How a nanobody meets a ribosomal protein, one pair of replacements at a time

An arginine on a helix gives this site its character: it is long and positively charged, and it sits beside a histidine and a run of small and nonpolar side chains. The target is the small ribosomal subunit protein bS20 from a Poribacteria bacterium, a protein that binds ribosomal RNA and is accordingly rich in arginine and lysine. The binder is a nanobody. Every structure and every binding effect below is computed, so read each as a prediction and not a measurement.

Target sequence: MLRLSARRPEEKFSKGVFVLHRQSAKKHARADKAKRNRNRHRKATLRTVMKQAEIALAEGNVETAQELCRTTTSLLDRAASKGVIKKGTANRQKSRLISKLHALTAEAA
Starting binder sequence: QVQLVESGGGSVQAGGSLRLSCAASGSTDDIIAMGWFRQAPGKEREGVAALFLAVGFRYYADSVKGRFTVSLDNAKNTVYLQMNSLKPEDTALYYCAALDPNGGDQLDPKNFAYWGQGTQVTVSA

Computed backbone of the complex, before any changes:
């Protein structure tokens, strides 16, 4: 059974009338929204997969932790190459996860 | 909005196989994961399997590991659950669900924003 760690969406809507005055402004607004949605999707995927990796490490599930750490490493590298997170952040998080995995696999071996 | 439609349920003897399908339509670009849940009479809905769409990572409940496989047909926006070596304990109503970026960071039923109507699977001894 998967463990619950809820993070509620924030309310971010205003009730104001949204009006675009020019077609180029409409085009930029749609393109900017699409980019924000893609980045939100990448961040949410990374956040969720990393959480599952931490859960597997904490539970001592070696096989699942190995798979999730590999997946998380790939996601961190992709996120850094696309500018979603800094390279330094990606490297620190990979190193932290890999250290935990090595400790777990050394103990289970 | 996203619509999910399950199909492929039915009755089968223990040891048999079924393949469930979940077709997704609508605003599917936001979906980060799709999952299968099941609910037996008198029990709480439980997770069976999940697939992260961008990376293809697959999760399975311990009770179905090695017997069930989740997969994706991107061209059809359809997720499959191949169920092999079925047991009477697998009898349940099976639901397809989708997780969007506003969900929590765990694969818990209450974090999934979109749900199908369910398809019945019955496994007789």
């Amino acid at each position: 059974m998967l463990r619950l760690s809820a993070r509620r969406p924030e309310e971010k809507f205003s009730k104001g009338v949204f009006v675009l005055h020019r077609q180029s402004a409409k085009k930029h607004a749609r393109a900017d929204k699409a980019k924000r949605n893609r980045n939100r999707h990448r961040k949410a995927t990374l956040r969720t997969v990393m959480k599952q990796a931490e859960i597997a490490l904490a539970e001592g599930n070696v096989e699942t932790a190995q798979e999730l750490c590999r997946t998380t490493t790939s996601l961190l590298d992709r996120a850094a190459s696309k500018g979603v997170i800094k390279k330094g952040t990606a490297n620190r998080q990979k190193s932290r996860l890999i250290s935990k995995l090595h400790a777990l696999t050394a103990e289970a071996a | 909005q996203v619509q999910l439609v399950e199909s492929g349920g039915g009755s089968v003897q223990a040891g048999g196989s079924l393949r469930l399908s979940c077709a997704a339509s609508g605003s599917t670009d936001d979906i980060i994961a799709m999952g299968w849940f099941r609910q037996a009479p008198g029990k709480e809905r439980e997770g069976v399997a999940a697939l992260f769409l961008a990376v293809g990572f697959r999760y399975y409940a311990d009770s179905v590991k090695g017997r069930f496989t989740v997969s994706l047909d991107n061209a059809k926006n359809t997720v499959y659950l191949q169920m092999n070596s079925l047991k009477p304990e697998d009898t349940a109503l099976y639901y397809c669900a989708a997780l969007d970026p506003n969900g929590g960071d765990q694969l818990d039923p209450k974090n999934f924003a979109y749900w199908g109507q369910g398809t019945q699977v019955t496994v007789s001894a």

Both chains are numbered sequentially. The arginine is the target's Arg40, which the binder's Asp30 meets in a salt bridge. Nearby, binder Ile32 packs against target His41 and Ala44. Binder Phe52, Val55, Phe57 and Tyr59, all in CDR2, cover a mostly nonpolar stretch from Thr48 to Leu75, while CDR3 lies near Arg40, Arg47 and Lys51. Each variant is compared with the reference, the best design so far.

1. Q: After G103W/D105L, how well does this binder bind? A: Probably less well than before, so the reference stays. Both positions are in CDR3. Binder Gly103 has no steady contact, while Asp105 lies against target Arg47 and Lys51. The model cannot place the variant with confidence. Tryptophan's bulk may be hard to fit where there was no side chain, but the pair hides which replacement matters.

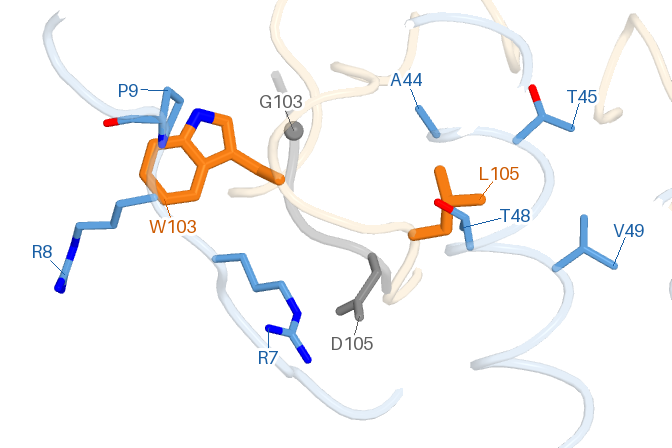
Close-up of G103W/D105L laid onto the earlier pose, with the old side chains gray, the new ones orange and target residues, including Ala44, Thr48 and Val49, blue. Only one of the repeated predictions is pictured each time, with dashes for its possible hydrogen bonds; the discussion ignores those that don't recur across predictions.

2. Q: Is the interaction with the target likely to be reinforced by I32W/F57Y? A: No, likely undermined; the reference is kept. Binder Ile32, in CDR1, packs on target His41 and Ala44, and Phe57, in CDR2, on Glu67, Leu68 and Thr71. No reliable placement emerges for the variant. Tryptophan is much larger than isoleucine and may overfill its spot, though tyrosine's added hydroxyl is not ruled out.

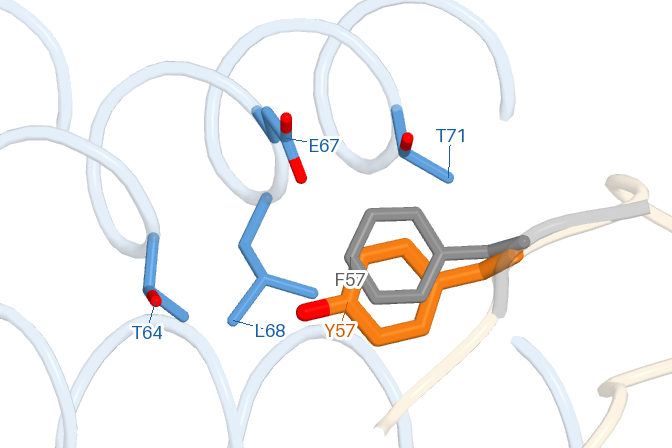
Close-up of F57Y laid onto the earlier pose, with target Thr64, Glu67, Leu68 and Thr71.

3. Q: I'm planning to introduce V55E/G104D. What happens to binding? A: Binding is predicted to decrease, and the reference stands. Binder Val55, in CDR2, packs on target Leu75; Gly104, in CDR3, only grazes Thr48. The new contacts cannot be read with confidence. A likely problem is glutamate's charge beside a leucine, which offers it nothing in return.

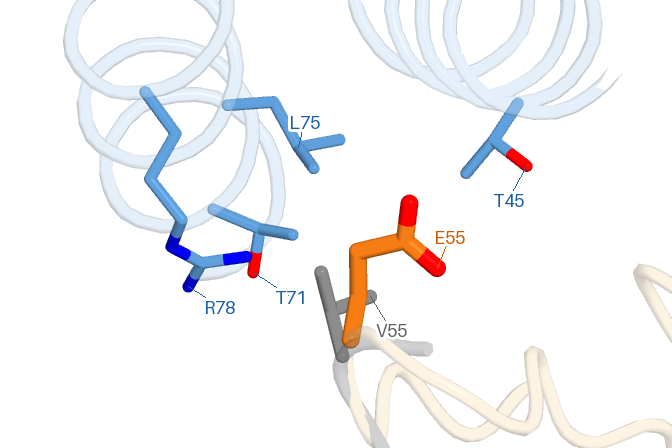
Close-up of V55E laid onto the earlier pose, with target Thr45, Thr71, Leu75 and Arg78.

4. Q: After I31V/L107T, how well does this binder bind? A: Probably less well than before, so neither replacement is carried forward. Binder Ile31, in CDR1, hydrogen-bonds to target His41 through its backbone, which valine also has. Leu107, in CDR3, lightly touches Thr48 and Gln52. With such slight side-chain contacts and no dependable model of the variant, the drop is not clearly explained.

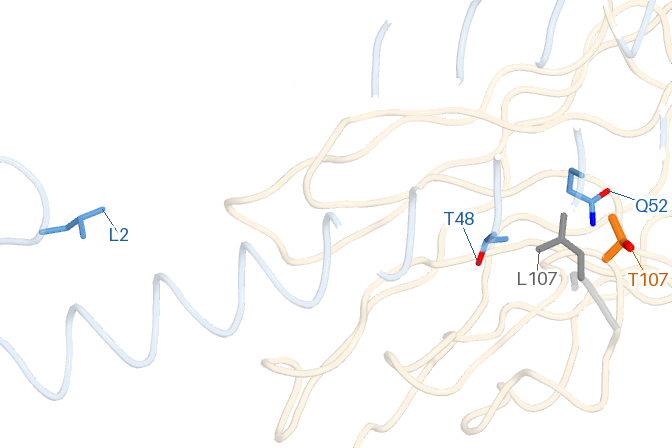
Close-up of L107T, with target Leu2, Thr48 and Gln52.

5. Q: Is the interaction likely to be reinforced by I32V/F57R? A: No, likely undermined, and the reference remains. Binder Ile32 packs on target His41 and Ala44, and Phe57 on Glu67, Leu68 and Thr71. The variant's pose is uncertain. Arginine could in principle attract Glu67, but it gives up an aromatic ring beside Leu68, which may cost more. Valine's smaller size may also contribute.

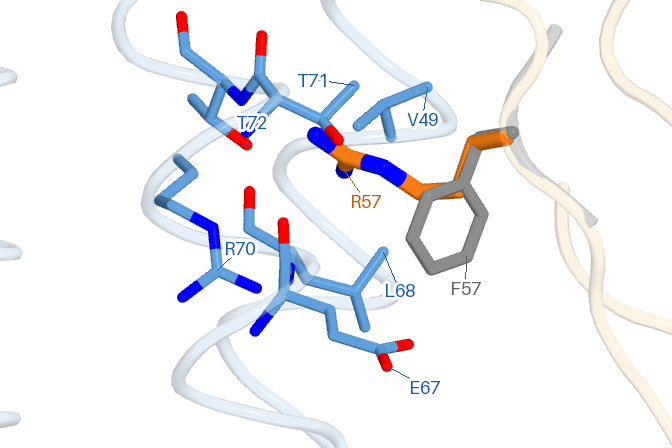
Close-up of F57R laid onto the earlier pose, with target Val49, Glu67, Leu68, Arg70, Thr71 and Thr72.

6. Q: I'm planning to introduce P101S/N111R. What happens to binding? A: Binding is expected to decrease; the reference is unchanged. Both residues are in CDR3, where binder Pro101 packs on target Arg40 and Asn111 makes no steady contact. The model settles on no trustworthy arrangement. One more positive charge is a plausible handicap against so basic a target, but serine's part cannot be separated.

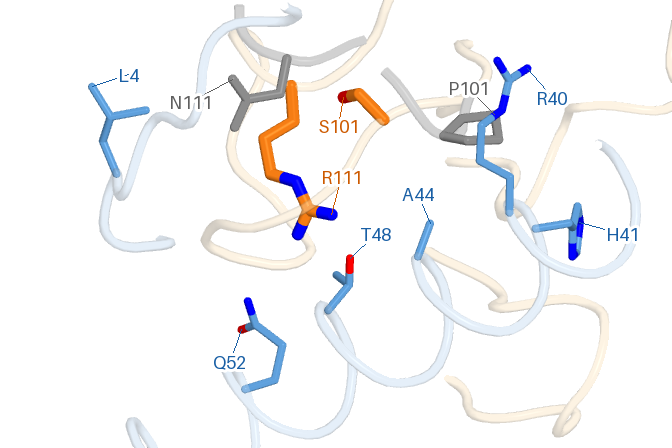
Close-up of P101S/N111R laid onto the earlier pose, with target Arg40, His41, Ala44 and Gln52 among the residues drawn.

7. Q: After I31Q/N102W, how well does this binder bind? A: Probably less well than before, so the reference holds. Binder Ile31 contributes a backbone hydrogen bond to target His41, and Asn102, in CDR3, just brushes Arg40. Neither contact makes the result obvious, and the variant's own contacts are not predicted reliably. The cause stays open.

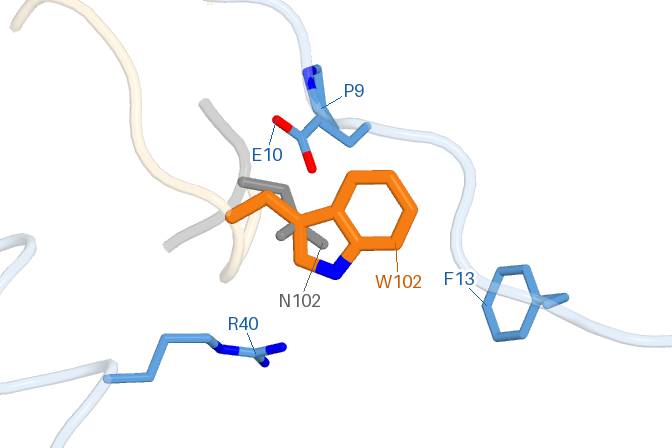
Close-up of N102W laid onto the earlier pose, with target Pro9, Glu10, Phe13 and Arg40.

8. Q: Is the interaction likely to be reinforced by F52Y/Y59R? A: No, likely undermined, and both replacements are dropped. In CDR2, binder Phe52 packs on target Thr48 and Val49, and Tyr59 on Leu68. The variant has no well-supported pose. Arginine puts a charge where an aromatic ring met a leucine, a probable loss, although F52Y may share in it.

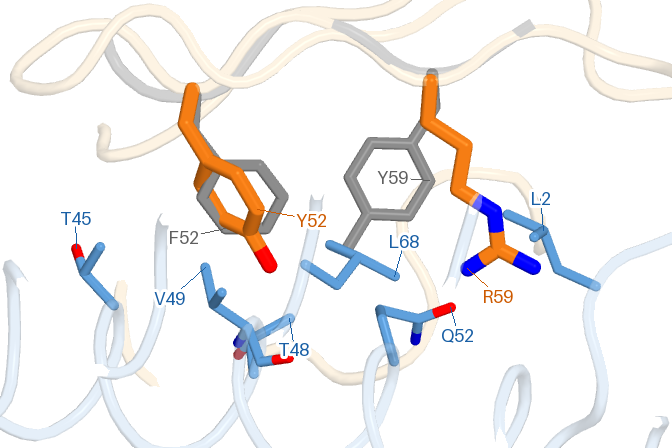
Close-up of F52Y/Y59R laid onto the earlier pose, with target Thr48, Val49, Gln52 and Leu68 among the residues drawn.

9. Q: I'm planning to introduce D108F/K110V. What happens to binding? A: Binding is predicted to stay put, and the reference is retained. Binder Asp108 and Lys110 are in CDR3 but have no steady target contact, and neither do Phe108 and Val110. That fits a pair of positions with little direct role at the interface.

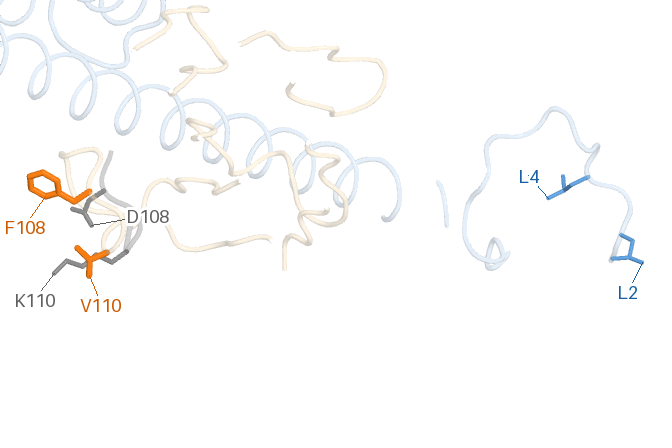
Close-up of D108F/K110V, with target Leu2 and Leu4.

10. Q: After F52Y/D108P, how well does this binder bind? A: Probably less well than before; the reference stays. Binder Phe52 packs on target Thr48 and Val49, while Asp108 touches nothing steadily. Again the model gives no firm pose. Tyrosine's hydroxyl may add unwelcome polarity beside Val49, but proline could disturb the loop, so F52Y is a suspect and not a proven cause.

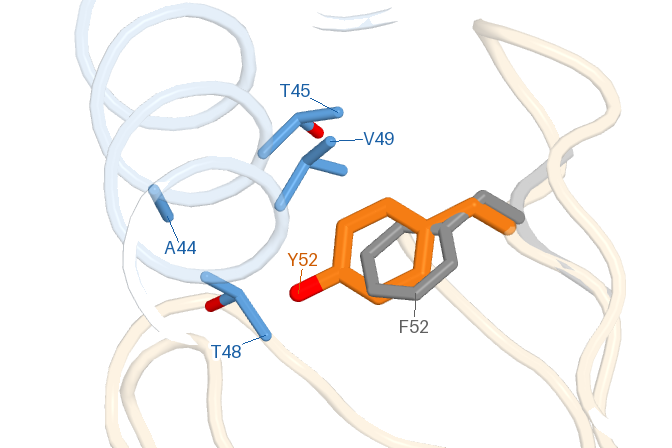
Close-up of F52Y laid onto the earlier pose, with target Ala44, Thr45, Thr48 and Val49.

11. Q: Is the interaction likely to be reinforced by V55T/N102R? A: No, likely undermined, so the reference is kept. Binder Val55 packs on target Leu75, and Asn102 lightly touches Arg40. The variant's contacts remain unresolved. Arg102 would bring a positive charge towards another one, which probably doesn't help; threonine, more polar than valine, is also untested alone.

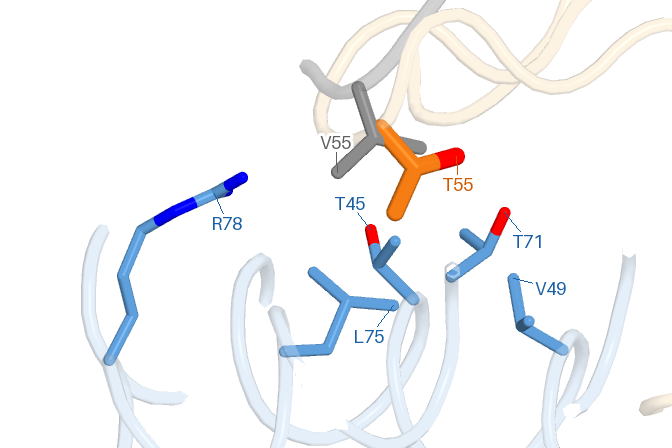
Close-up of V55T laid onto the earlier pose, with target Thr45, Val49, Thr71, Leu75 and Arg78.

12. Q: I'm planning to introduce P101A/D105G. What happens to binding? A: Binding is predicted to increase, and both replacements enter the reference. Binder Ala101 packs on target Arg40 and now His41. Gly105 only skims Arg47, Thr48, Lys51 and Gln52, where Asp105 had packed on Arg47 and Lys51. Asp30 gains a hydrogen bond to His41 and Asn102 one to Arg40, while Ile31 loses its backbone bond to His41. Smaller side chains may let CDR3 settle better.

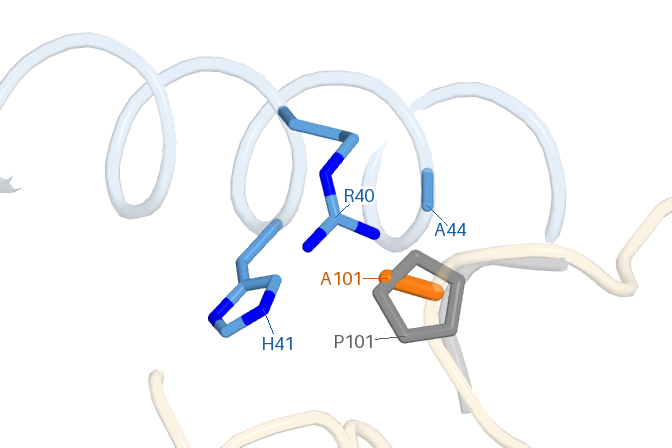
Close-up of P101A, with target Arg40, His41 and Ala44.

13. Q: After F52A/F57L, how well does this binder bind? A: Probably far less well than before; the new reference stays. Binder Phe52 packs on target Thr48 and Val49, and Phe57 on Leu68 and Thr71. The variant cannot be placed reliably. Both replacements remove an aromatic ring, which likely leaves less nonpolar surface to cover the helices.

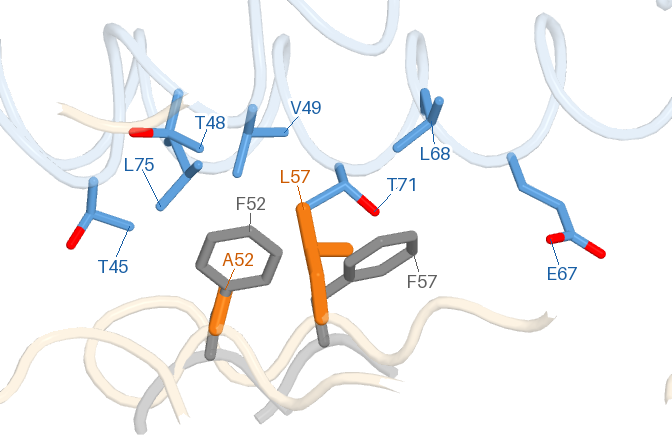
Close-up of F52A/F57L laid onto the earlier pose, with target Thr48, Val49, Leu68 and Thr71 among the residues drawn.

14. Q: Is the interaction likely to be reinforced by A33V/V55I? A: Yes, likely reinforced, and by a large margin; both replacements are carried forward. Binder residue 33, in CDR1, has no steady contact before or after. Ile55 still packs on target Leu75, and its extra carbon may fill that spot better. The pose also shifts: Tyr59 now packs on Leu68, and Leu107 gains a backbone hydrogen bond to Gln52.

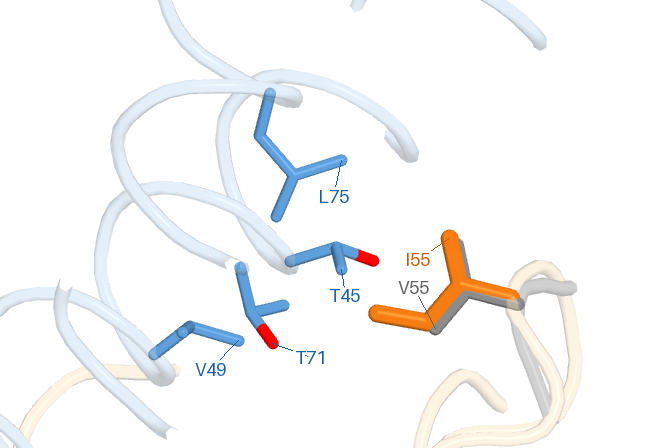
Close-up of V55I, with the old binder laid onto the new pose and target Thr45, Val49, Thr71 and Leu75.

15. Q: I'm planning to introduce I32S/G105Q. What happens to binding? A: Binding is predicted to decrease sharply, and the reference stands. Binder Ile32 packs on target His41 and Ala44; Gly105 hydrogen-bonds to Thr48 through its backbone. No convincing pose is found. Serine is small and polar, so it probably cannot replace isoleucine's packing, though glutamine may add to the harm.

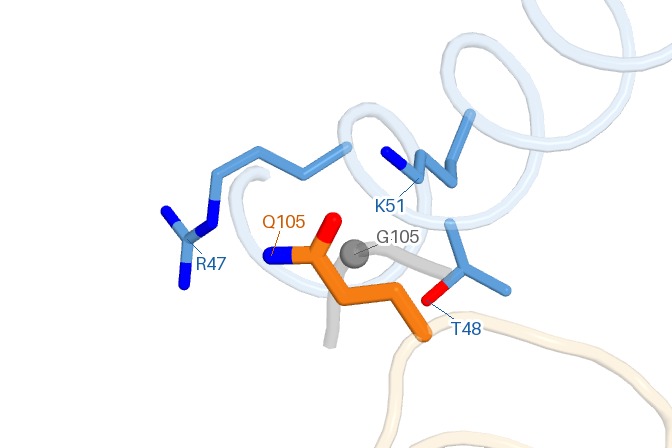
Close-up of G105Q, with target Arg47, Thr48 and Lys51.

16. Q: After F52S/A101M, how well does this binder bind? A: Probably far less well than before, so the reference remains. Binder Phe52 packs on target Thr48 and Val49, and Ala101 on Arg40 and His41. The variant's placement is doubtful. Serine gives up the whole aromatic ring, a likely cost, but methionine's greater bulk at 101 may matter too.

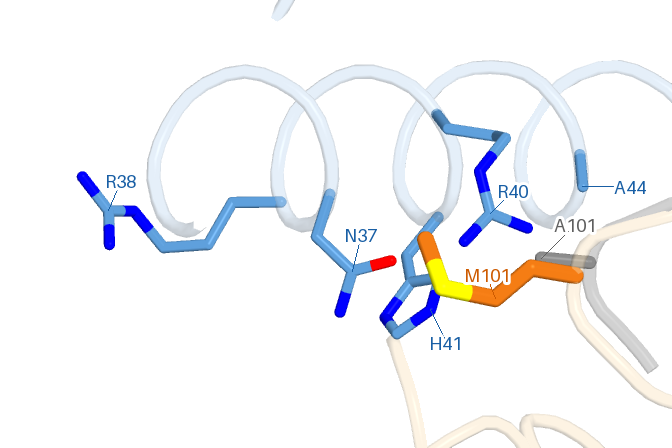
Close-up of A101M laid onto the earlier pose, with target Asn37, Arg38, Arg40, His41 and Ala44.

17. Q: Is the interaction likely to be reinforced by T28M/A101Y? A: No, likely left as is; the reference is not replaced. Binder residue 28 has no steady contact either way. Tyr101 packs on and hydrogen-bonds to target Arg40, and Ile31 regains its backbone bond to His41. As the pose shifts, however, Asp30 loses its links to Arg40 and His41, and Gly103 its backbone bond to Arg47. The gains and losses may roughly cancel.

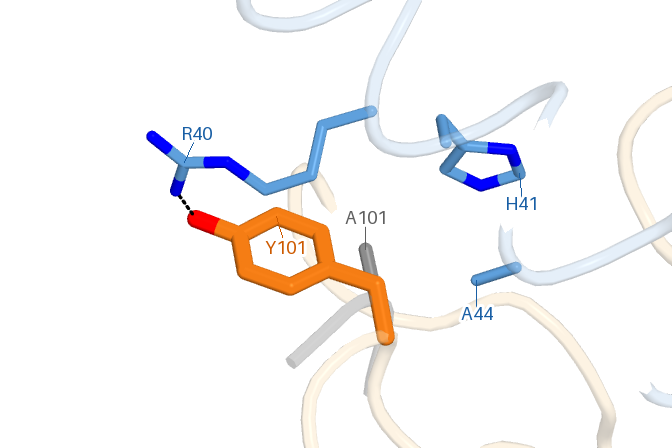
Close-up of A101Y, with target Arg40, His41 and Ala44.

18. Q: I'm planning to introduce A54N/Y114H. What happens to binding? A: Binding is predicted to increase, and both replacements join the reference. Binder Ala54, in CDR2, has no steady contact; Asn54 lightly touches target Met1, His41 and Thr45. Residue 114, in CDR3, makes none before or after. The pose shifts, and these faint contacts explain the gain only in part.

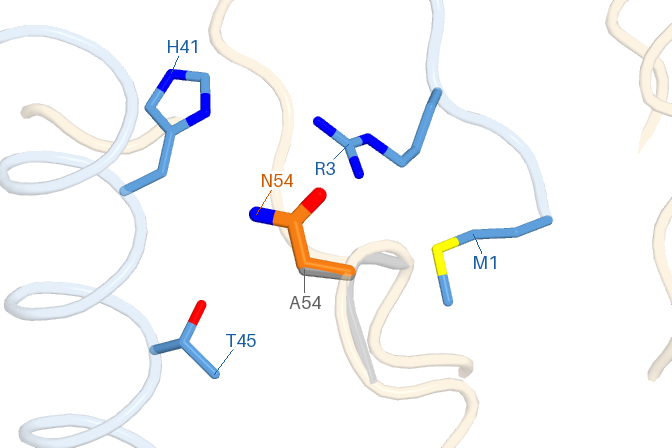
Close-up of A54N, with the old binder laid onto the new pose and target Met1, Arg3, His41 and Thr45.

19. Q: After L53E/R58T, how well does this binder bind? A: Probably far less well than before; the reference is unchanged. In CDR2, binder Leu53 packs on target Met1 and Arg58 lightly touches Glu67; both contacts vanish. Asn54 gains packing and a hydrogen bond at His41, and Ile31 a backbone bond there, but hydrogen bonds from Asp30 to His41, Asp62 to Asn61 and Lys65 to Thr64 are lost. Glutamate's charge likely suits Met1 poorly.

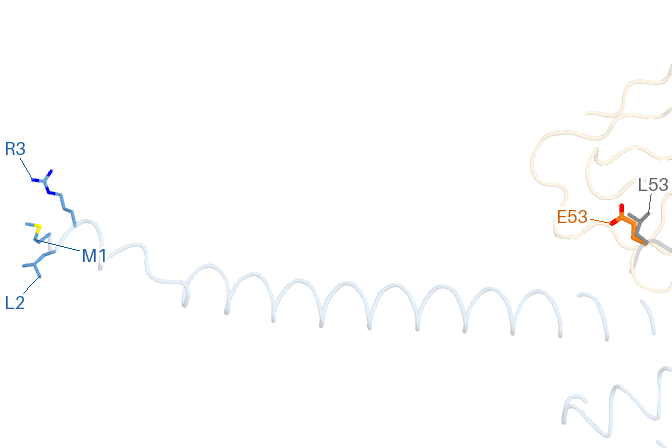
Close-up of L53E, with target Met1, Leu2 and Arg3.

The best design overall is therefore the one carrying P101A/D105G, A33V/V55I and A54N/Y114H. It is predicted to bind far better than the start, with moderate confidence in its modelled interface.

Final binder sequence: QVQLVESGGGSVQAGGSLRLSCAASGSTDDIIVMGWFRQAPGKEREGVAALFLNIGFRYYADSVKGRFTVSLDNAKNTVYLQMNSLKPEDTALYYCAALDANGGGQLDPKNFAHWGQGTQVTVSA

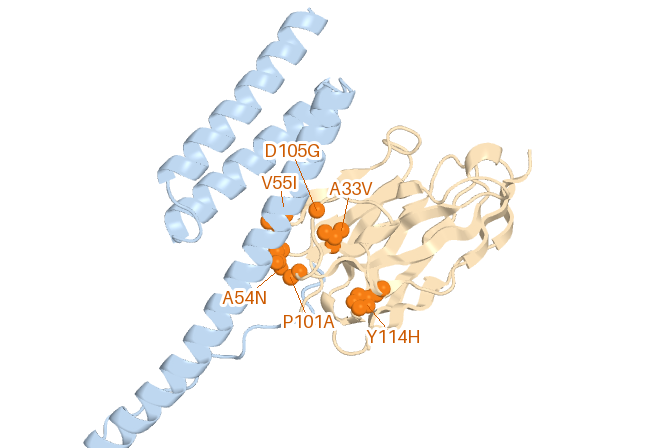
The whole final complex, with the target pale blue, the binder pale orange and the side chains that differ from the start shown as orange spheres.

What does this target want from a binder? The predictions favor a nonpolar CDR2 surface over the helices. Binder position 52 seems to want phenylalanine against target Thr48 and Val49: tyrosine, alanine and serine all appear only in weaker pairs. Position 57 likewise favors phenylalanine near Leu68 and Thr71. Position 55 suits a branched, nonpolar side chain beside Leu75, with isoleucine in the best design and glutamate and threonine in weaker ones. Leu53 against Met1 and Tyr59 against Leu68 extend that surface.

In CDR1, isoleucine at 32 looks well sized for His41 and Ala44, and Asp30 offers a fitting negative charge to Arg40, though it was never varied. In CDR3, small residues at 101 and 105 are favored, yet tyrosine at 101 appears tolerable, and size alone doesn't settle the matter, since serine at 101 sits in a weaker pair. Asn102 is worth keeping for its hydrogen bond to Arg40.

What to avoid, on these predictions, is charge against the nonpolar patches, extra positive charge facing this basic protein, and the loss of aromatic rings in CDR2. Because replacements were always paired, these are leanings, not proofs for any single position.